Antibody variants against a Micromonospora carrier domain-containing protein

The binder, an antibody Fv, covers a mostly helical surface on a carrier domain-containing protein from Micromonospora. The patch mixes hydrophobic, polar and charged side chains and takes in some adjoining loop. All structures and outcomes described here are predictions from models, and none has been checked by experiment.

Target sequence: MADADSTLDQLVALLLRRQGNPVDSIGPDDQLLDLAVDSIDMAYLMSHFERQYDADFADEDFELSRYVTVGDLAKAIDARING

Starting binder: VH: EVQLVESGGGLVQPGGSLRLSCAASGFTFSDSDMNWVRQAPGKGLEWVGEIENKLFLYTTHYAESVKGRFTISRDDSKNSLYLQMNSLKTEDTAVYYCARDPREFTRGTVNYNDEDPWGQGTTVTVSS VL: DIVMTQTPLSLSVTPGQPASISCKSSQSLDDGFRGNSLNWVLQKPGQSPQRLIYEISNRDSGVPDRFSGSGSGTDFTLKISRVEAEDVGVYYCMQDADDYTFGQGTKLEIK

The two are predicted to dock like this:
């Protein structure tokens, strides 16, 4: 069962798993821009959650510009999974 | 001390089934992704499949050669990894190893393990 | 599947001399989102495999510093600066960027 903390933890783990990631920790207040998240990364992240939770995200949910922080993105993902 | 111990190997006929176990100790098993790797006699290493940790909801991945026939599972309360092998073929004959991924994912962090505990392996022979 | 190709498949080295093993992937490992791209594993005669290098260039605990890994993209190299008798065995590269695949192995012998 997914909840907001679980979605955030998975998102953070995926970002930490990213090729070339120099940091050992990421929190909800970190900005996606500061982590150099790009649209290719966003597509991967959203597709991961679609597959894992059998969800169907809209194309606009993949737009990086809609989100500022890691926490913002986690909340949006959680809303789609539980919606 | 970090250890992995495989068991459950044996002789089985083609079309048969066998279940392997891997007992883990000395590390936080629930934080680690786990793998099965096999080695046919006189051959190289071949990845069999992976099961991810609890954070990734125990998602499994398999090599094409075993998809639909093999099932990986784990029981974090027993620090154990399992490989259920069905519809066995002679080409499945191998020593089977369990191995952990070096990365541990916890809340908000990743740690890299620089210890590599491969087990001793368990031998599966598929022969008529 | 990402195919890993090792060269040479067999290598015979005088003790104290350097050795180099190449590993080439069928597609770039730089784009993986599942973590580290390339590892090196050694299987000594009669033993279980042991990892030497993870994440291209990081040595596992207890691995001598005469072992070094390098590379990016599709081309990776394991170097042994001075081969010792204990280094005999079969060396495998293994990618973990998209599922897992091993190279065919390179047998290292002492002459």
């Amino acid at each position: 069962m997914a909840d907001a903390d679980s979605t955030l933890d998975q998102l953070v783990a995926l970002l930490l798993r990213r090729q070339g990631n120099p940091v050992d920790s990421i929190g909800p207040d970190d900005q996606l821009l500061d982590l150099a998240v790009d649209s290719i990364d966003m597509a991967y992240l959203m597709s991961h959650f679609e597959r894992q939770y059998d969800a169907d995200f809209a194309d606009e949910d993949f737009e990086l510009s809609r989100y500022v922080t890691v926490g913002d993105l986690a909340k949006a993902i959680d809303a789609r999974i539980n919606g | 001390e970090v250890q992995l111990v495989e068991s459950g190997g044996g002789l089985v006929q083609p079309g048969g089934s066998l279940r392997l176990s891997c007992a883990a100790s000395g590390f936080t098993f629930s934080d680690s992704d786990m793998n099965w790797v096999r080695q046919a006699p006189g051959k190289g290493l071949e990845w069999v499949g992976e099961i991810e940790n609890k954070l990734f909801l125990y998602t499994t991945h398999y090599a094409e050669s075993v998809k639909g026939r093999f099932t990986i599972s784990r029981d974090d309360s027993k620090n154990s990894l399992y490989l259920q092998m069905n519809s066995l073929k002679t080409e499945d004959t191998a020593v089977y190893y369990c191995a952990r991924d070096p990365r541990e994912f916890t809340r908000g962090t990743v740690n890299y393990n620089d210890e590599d505990p491969w087990g001793q392996g368990t031998t599966v022979t598929v022969s008529s | 599947d990402i195919v890993m190709t090792q060269t040479p498949l067999s290598l015979s080295v005088t003790p104290g001399q350097p050795a180099s093993i190449s590993c080439k992937s069928s597609q770039s490992l730089d784009d993986g989102f599942r973590g580290n791209s390339l590892n090196w594993v050694l299987q000594k005669p009669g033993q279980s495999p042991q990892r030497l290098i993870y994440e291209i260039s990081n040595r596992d605990s207890g691995v001598p510093d005469r072992f070094s890994g390098s590379g990016s993209g599709t081309d990776f190299t394991l170097k042994i600066s001075r081969v010792e008798a204990e280094d005999v065995g079969v060396y495998y590269c293994m990618q973990d960027a998209d599922d897992y695949t091993f190279g065919q192995g390179t047998k290292l012998e002492i002459k």

Binder residues carry the prefix H: or L: for the heavy or light chain, and residues without a prefix belong to the target. Numbering runs sequentially along each chain, not by an antibody scheme. Each variant is made from, and compared with, the parent sequence, meaning the best design up to that point.

The H:Gly108 to Arg variant is predicted to bind more weakly than the parent sequence. The glycine, in CDR-H3, pairs its backbone with that of Ile26 through a hydrogen bond. With arginine the binder cannot be placed reliably, perhaps because such a close backbone approach leaves little room for a long side chain. Glycine stays.

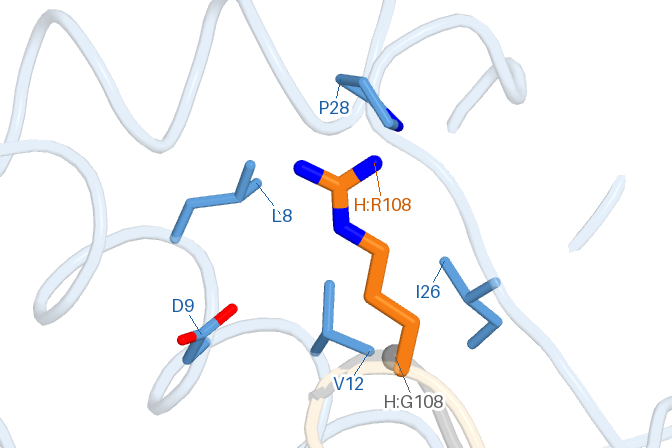
H:Gly108 to Arg near Asp9, Val12 and Ile26, with the old residue in gray, the new one in orange and target residues in blue. Throughout, dashed lines are the polar contacts of just the one model drawn; the text goes by what most predictions agree on, which may be fewer bonds.

H:Phe56 to His is expected to be detrimental to binding. This CDR-H2 phenylalanine lies against Ala13, Leu14 and His48, and its backbone hydrogen-bonds to Gln52. The variant has no dependable binding pose, which suggests that a smaller, more polar ring suits this largely nonpolar spot poorly. The change is dropped.

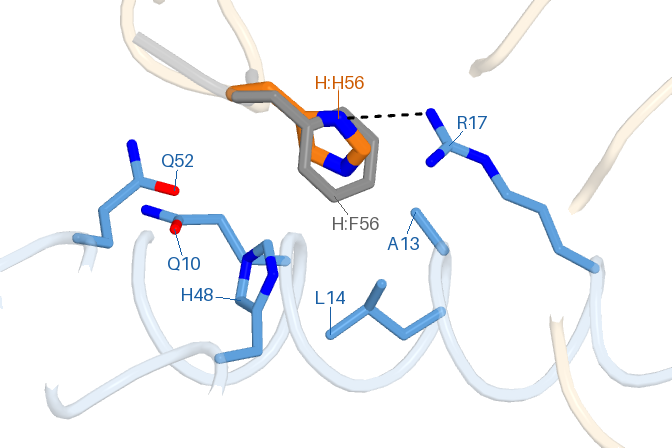
H:Phe56 to His, with Ala13, Leu14, His48 and Gln52.

With H:Glu52 to Tyr and H:Tyr112 to Phe, the binder is predicted to grip the target less tightly. In the parent sequence, H:Glu52 in CDR-H2 only grazes Arg17, and H:Tyr112 in CDR-H3 only grazes Leu16. The variant's placement is uncertain, and these faint contacts do not explain the loss or show which change causes it. Neither is kept.

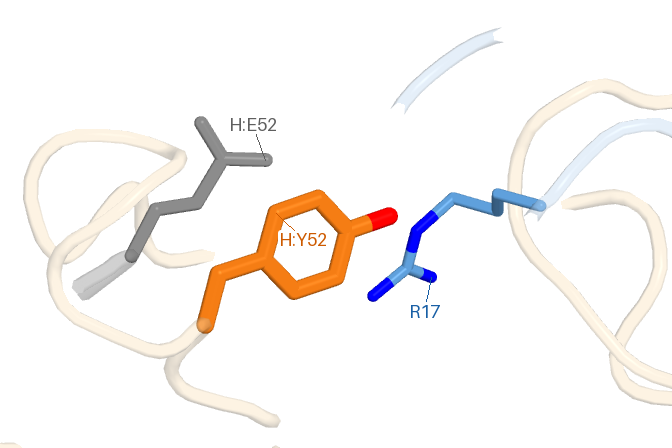
H:Glu52 to Tyr beside Arg17.

With H:Leu55 to Ser in place, the modelled binder plausibly binds worse. The CDR-H2 leucine rests on Asp9 and Gln10, with a hydrogen bond from its backbone to Gln10. No trustworthy pose emerges with serine, which is probably too small to cover this stretch of helix. The parent sequence stands.

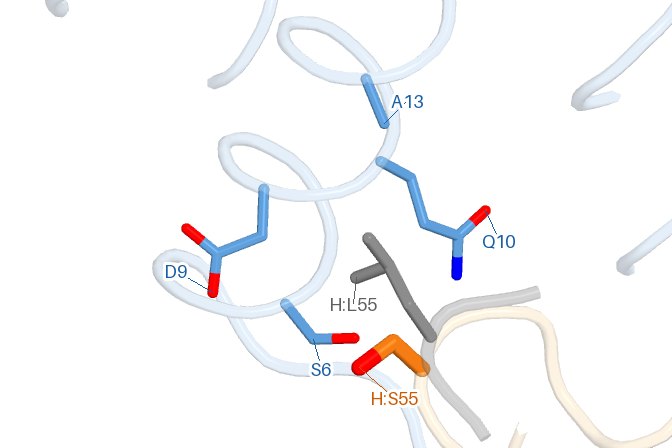
H:Leu55 to Ser near Asp9, Gln10 and Ala13, with the variant laid onto the earlier design's pose.

For H:Arg107 to Tyr, the computed hold on the target is neither firmer nor looser. The CDR-H3 arginine forms salt bridges with Asp5 and Asp9 and leans on Asp9, whereas tyrosine makes no lasting contact. These charge pairs may add little overall, as is common for salt bridges exposed to water. Arginine is retained.

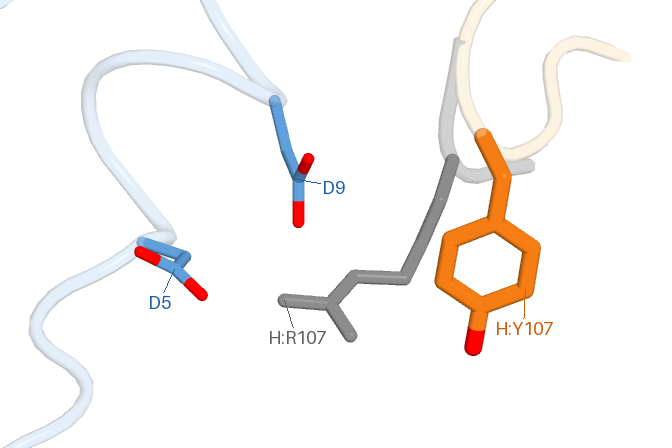
H:Arg107 to Tyr, with Asp5 and Asp9.

The pairing of H:Leu57 to Gly with H:Phe105 to Trp loses on predicted binding. The CDR-H2 leucine contacts Gln52 and Tyr53, and the CDR-H3 phenylalanine contacts Ala13 and Arg17. The variant cannot be positioned with confidence. Glycine removes a side chain and tryptophan adds bulk, so either could be responsible, and both are discarded.

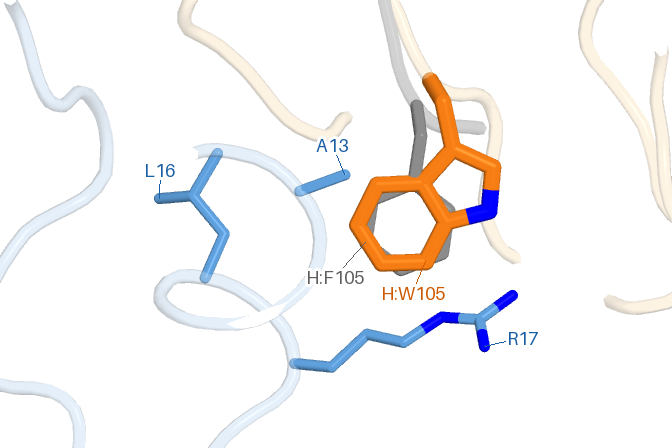
H:Phe105 to Trp, with Ala13, Leu16 and Arg17.

The L:Arg34 to Leu variant is expected to bind more strongly than the parent sequence. In CDR-L1, the arginine holds a positive charge close to the target's Arg17. Leucine instead nestles against that residue, so the gain probably comes from trading repulsion for nonpolar packing. Nearby, the hydrogen bond to the Gln19 backbone passes from the backbone of L:Gly32 to that of L:Phe33. This variant becomes the parent sequence.

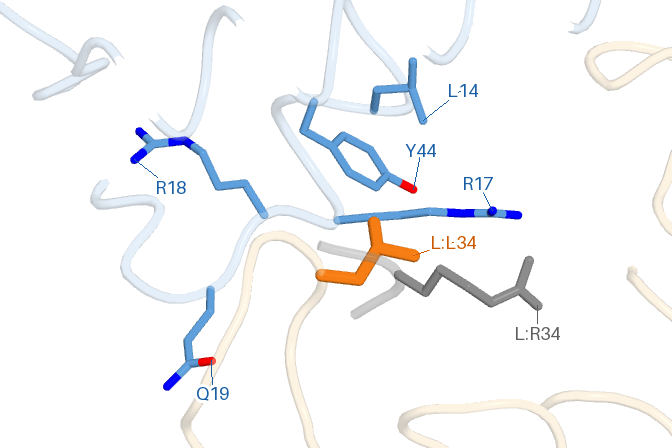
L:Arg34 to Leu, with Arg17, Arg18 and Gln19.

H:Phe56 to Ser is predicted to be very detrimental to binding. In the current parent sequence the ring spans Gln10, Ala13, Leu14 and His48. With serine there is no reliable pose, presumably because a short polar group cannot fill that space. Phenylalanine stays.

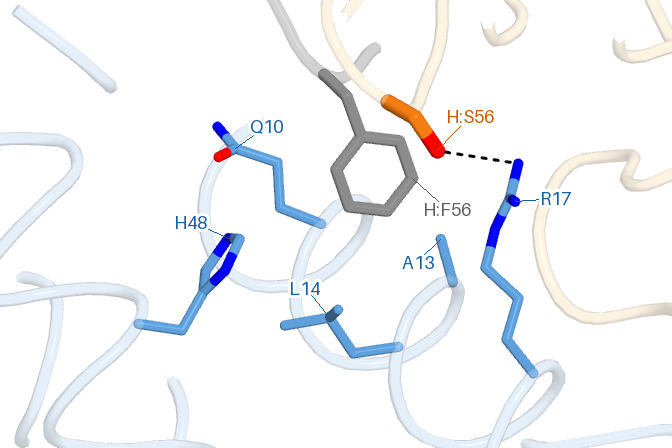
H:Phe56 to Ser, with Gln10, Ala13, Leu14 and His48.

The L:Ile56 to Trp form is predicted to grip the target more tightly. This CDR-L2 isoleucine has no persistent target contact, and tryptophan only brushes Gln19, but the binder shifts on the target. H:Tyr112 now meets Arg17, L:Asp31 meets Tyr44 and L:Phe33 reaches Leu15. The backbone hydrogen bonds from H:Gly108 to Ile26 and from L:Asp30 to Gln19 disappear, as does the contact of H:Thr109 with Ser25. The tryptophan's own contact hardly explains the gain, which may come from the repositioning. The change is carried forward.

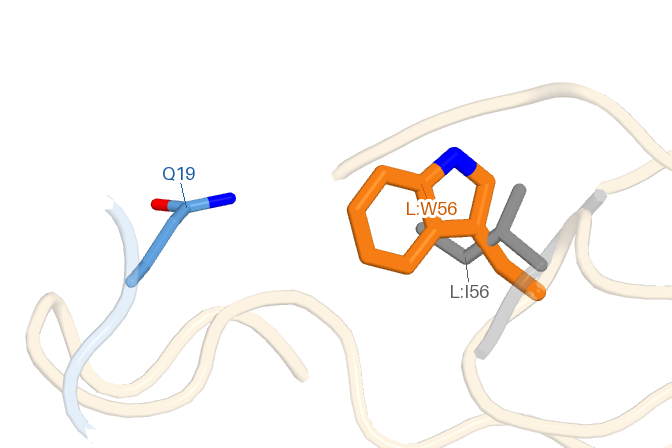
L:Ile56 to Trp near Gln19, with the old binder laid onto the new pose.

With H:Ser32 to Tyr and H:Leu55 to Ile in place, the modelled binder plausibly binds better. Neither residue at H:32, in CDR-H1, engages the target steadily, and isoleucine keeps the leucine's contacts with Asp9 and Gln10, including the backbone hydrogen bond. Elsewhere, H:Gly108 and H:Thr109 regain Ile26 and Ser25, and H:Val110 picks up Ala13, while H:Tyr112 leaves Arg17 and L:Phe33 leaves Leu15. Better seating of CDR-H3 may account for the gain, but neither change can be credited alone. Both enter the parent sequence.

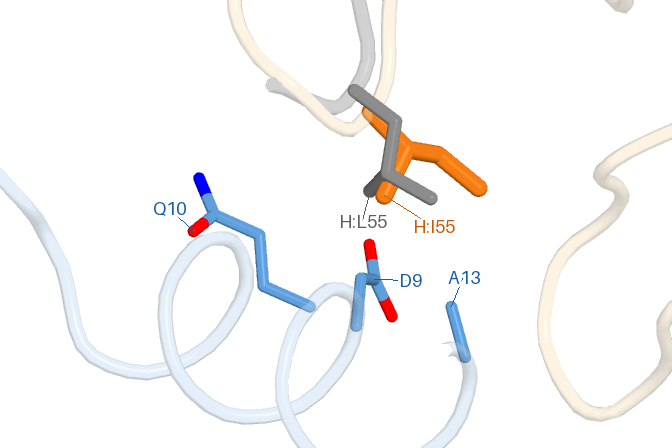
H:Leu55 to Ile, with Asp9, Gln10 and Ala13.

For L:Gly32 to Phe, the computed hold on the target is far looser. The CDR-L1 glycine lightly touches Ile40 and Asp41, whereas phenylalanine makes a backbone hydrogen bond to Gln19. H:Glu52 gains a salt bridge with Arg17, H:Phe56 reaches Arg17 and H:Leu57 reaches Gln52, but H:Arg103 loses its packing against Arg17 and H:Val110 loses Ala13. These exchanges do not explain so large a drop, though the loop may need glycine's small size or flexibility. The change is rejected.

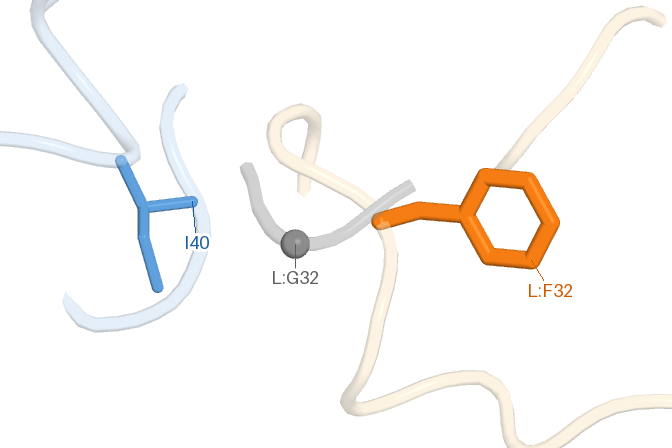
L:Gly32 to Phe near Ile40.

H:Phe56 to Gln together with H:Arg103 to Trp loses heavily on predicted binding. Glutamine only skims Gln10, Ala13 and Gln52, giving up the ring's close fit, and its neighbours H:Ile55 and H:Leu57 come away from Gln10 and Tyr53. In CDR-H3, tryptophan still lies against Arg17 and removes a like charge there. Arg17 also gains a contact with H:Val110 and a salt bridge with L:Glu55. The earlier results at H:56 make glutamine the likelier cause, although this variant cannot separate the changes. Neither is kept.

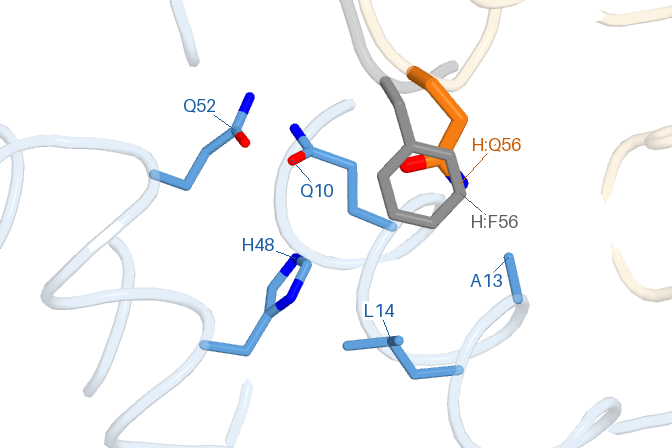
H:Phe56 to Gln, with Gln10, Ala13, Leu14, His48 and Gln52.

The H:Phe56 to Tyr variant is expected to bind far more weakly than the parent sequence. Tyrosine keeps Gln10 and Ala13 but loses Leu14 and His48. H:Leu57 also parts from Tyr53, and the hydrogen bond from H:Thr59 to Gln52 breaks. The site apparently cannot accommodate the added hydroxyl, so an aromatic ring alone does not seem to be enough. Phenylalanine is retained.

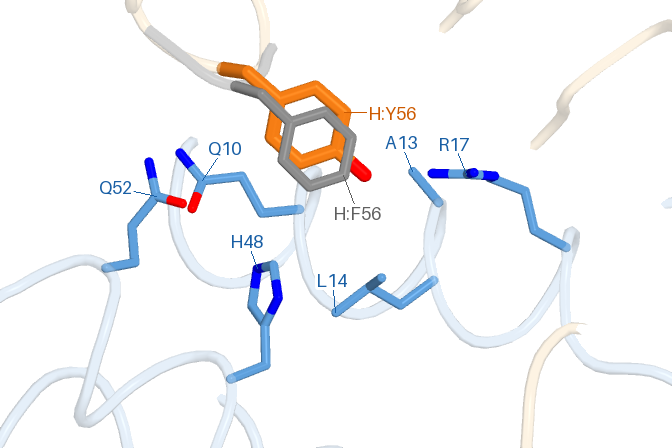
H:Phe56 to Tyr, with Gln10, Ala13, Leu14 and His48.

L:Asp31 to Glu is expected to be harmful to binding. The CDR-L1 aspartate just reaches Tyr44, while glutamate instead hydrogen-bonds through its backbone to Gln19, as L:Asp30 and L:Gly32 now do too. H:Leu57 gains Gln52, but H:Arg103 no longer rests against Arg17, nor H:Val110 against Ala13. The contacts give no clear cause, though the longer side chain may reseat the loop at some cost to CDR-H3. Aspartate stays.

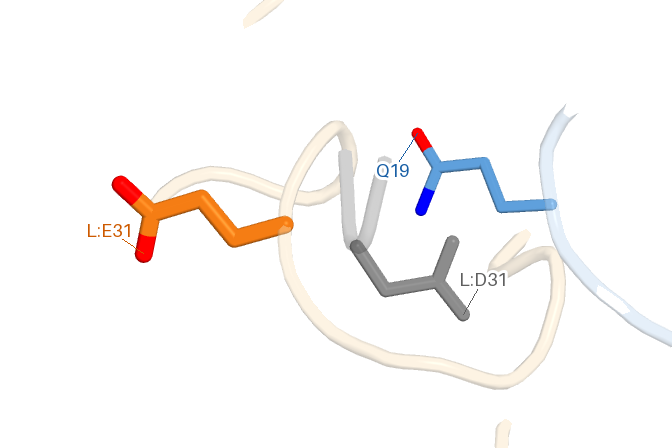
L:Asp31 to Glu near Gln19, with the old binder laid onto the new pose.

With H:Leu57 to Ile and H:Phe105 to Arg, the binder is predicted to grip less tightly. Isoleucine preserves the contact with Tyr53, but arginine gives up Ala13 and Arg17 for a glancing touch on Leu14. CDR-H3 rearranges, with H:Arg107 reaching Leu8 and Val12, H:Val110 moving from Ala13 to Arg17, and the links to Ser25 and Ile26 breaking. Replacing a ring beside Arg17 with a positive charge is a plausible cause, but that change is not tested alone. Both are dropped.

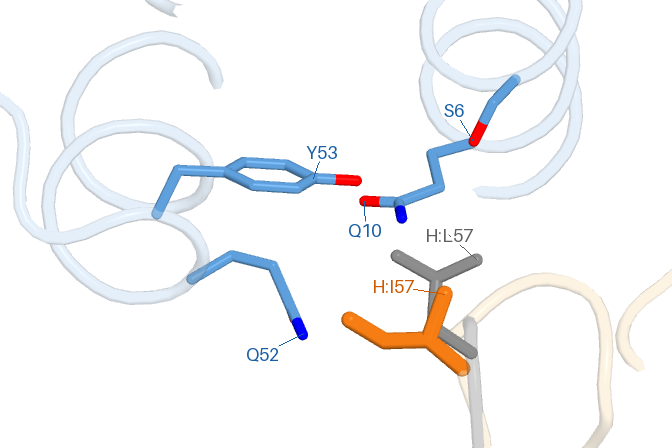
H:Leu57 to Ile, with Gln10, Gln52 and Tyr53.

The best design overall carries L:Arg34 to Leu, L:Ile56 to Trp, H:Ser32 to Tyr and H:Leu55 to Ile. It is predicted to bind far better than the starting binder, and its interface is modelled with confidence.

Final binder: VH: EVQLVESGGGLVQPGGSLRLSCAASGFTFSDYDMNWVRQAPGKGLEWVGEIENKIFLYTTHYAESVKGRFTISRDDSKNSLYLQMNSLKTEDTAVYYCARDPREFTRGTVNYNDEDPWGQGTTVTVSS VL: DIVMTQTPLSLSVTPGQPASISCKSSQSLDDGFLGNSLNWVLQKPGQSPQRLIYEWSNRDSGVPDRFSGSGSGTDFTLKISRVEAEDVGVYYCMQDADDYTFGQGTKLEIK

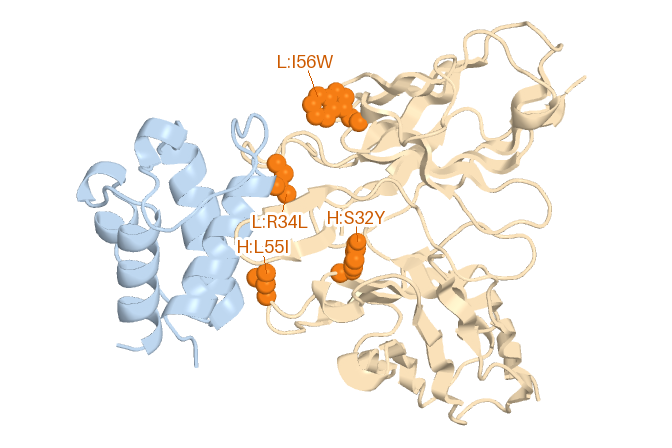
The whole final complex, with the target in pale blue, the binder in pale orange and the side chains that differ from the start as orange spheres.

The predictions favor a binder that lays nonpolar side chains along the target's helices. The clearest preference is for phenylalanine at H:56, against Gln10, Ala13, Leu14 and His48, where every variant with a smaller or more polar residue, even tyrosine, fares worse. Beside it, the favored design has branched aliphatic residues at H:55, over Asp9 and Gln10, and at H:57, over Tyr53, while H:Thr59 hydrogen-bonds to Gln52. L:Phe33 covers Leu14, Arg18, Asp41, Tyr44 and Leu45, and H:Val110 covers Ala13 and Leu16, although no variant tests H:59, L:33 or H:110.

Around Arg17, the predictions favor leucine over a positive charge at L:34 and, less certainly, phenylalanine at H:105. They also favor tryptophan at L:56, on the rim of the interface, and keeping glycine at H:108 and L:32, where bulky replacements are best avoided. The salt bridges from H:Arg107 appear dispensable, and extra hydrogen bonds to Gln19 are not in themselves a sign of better predicted binding.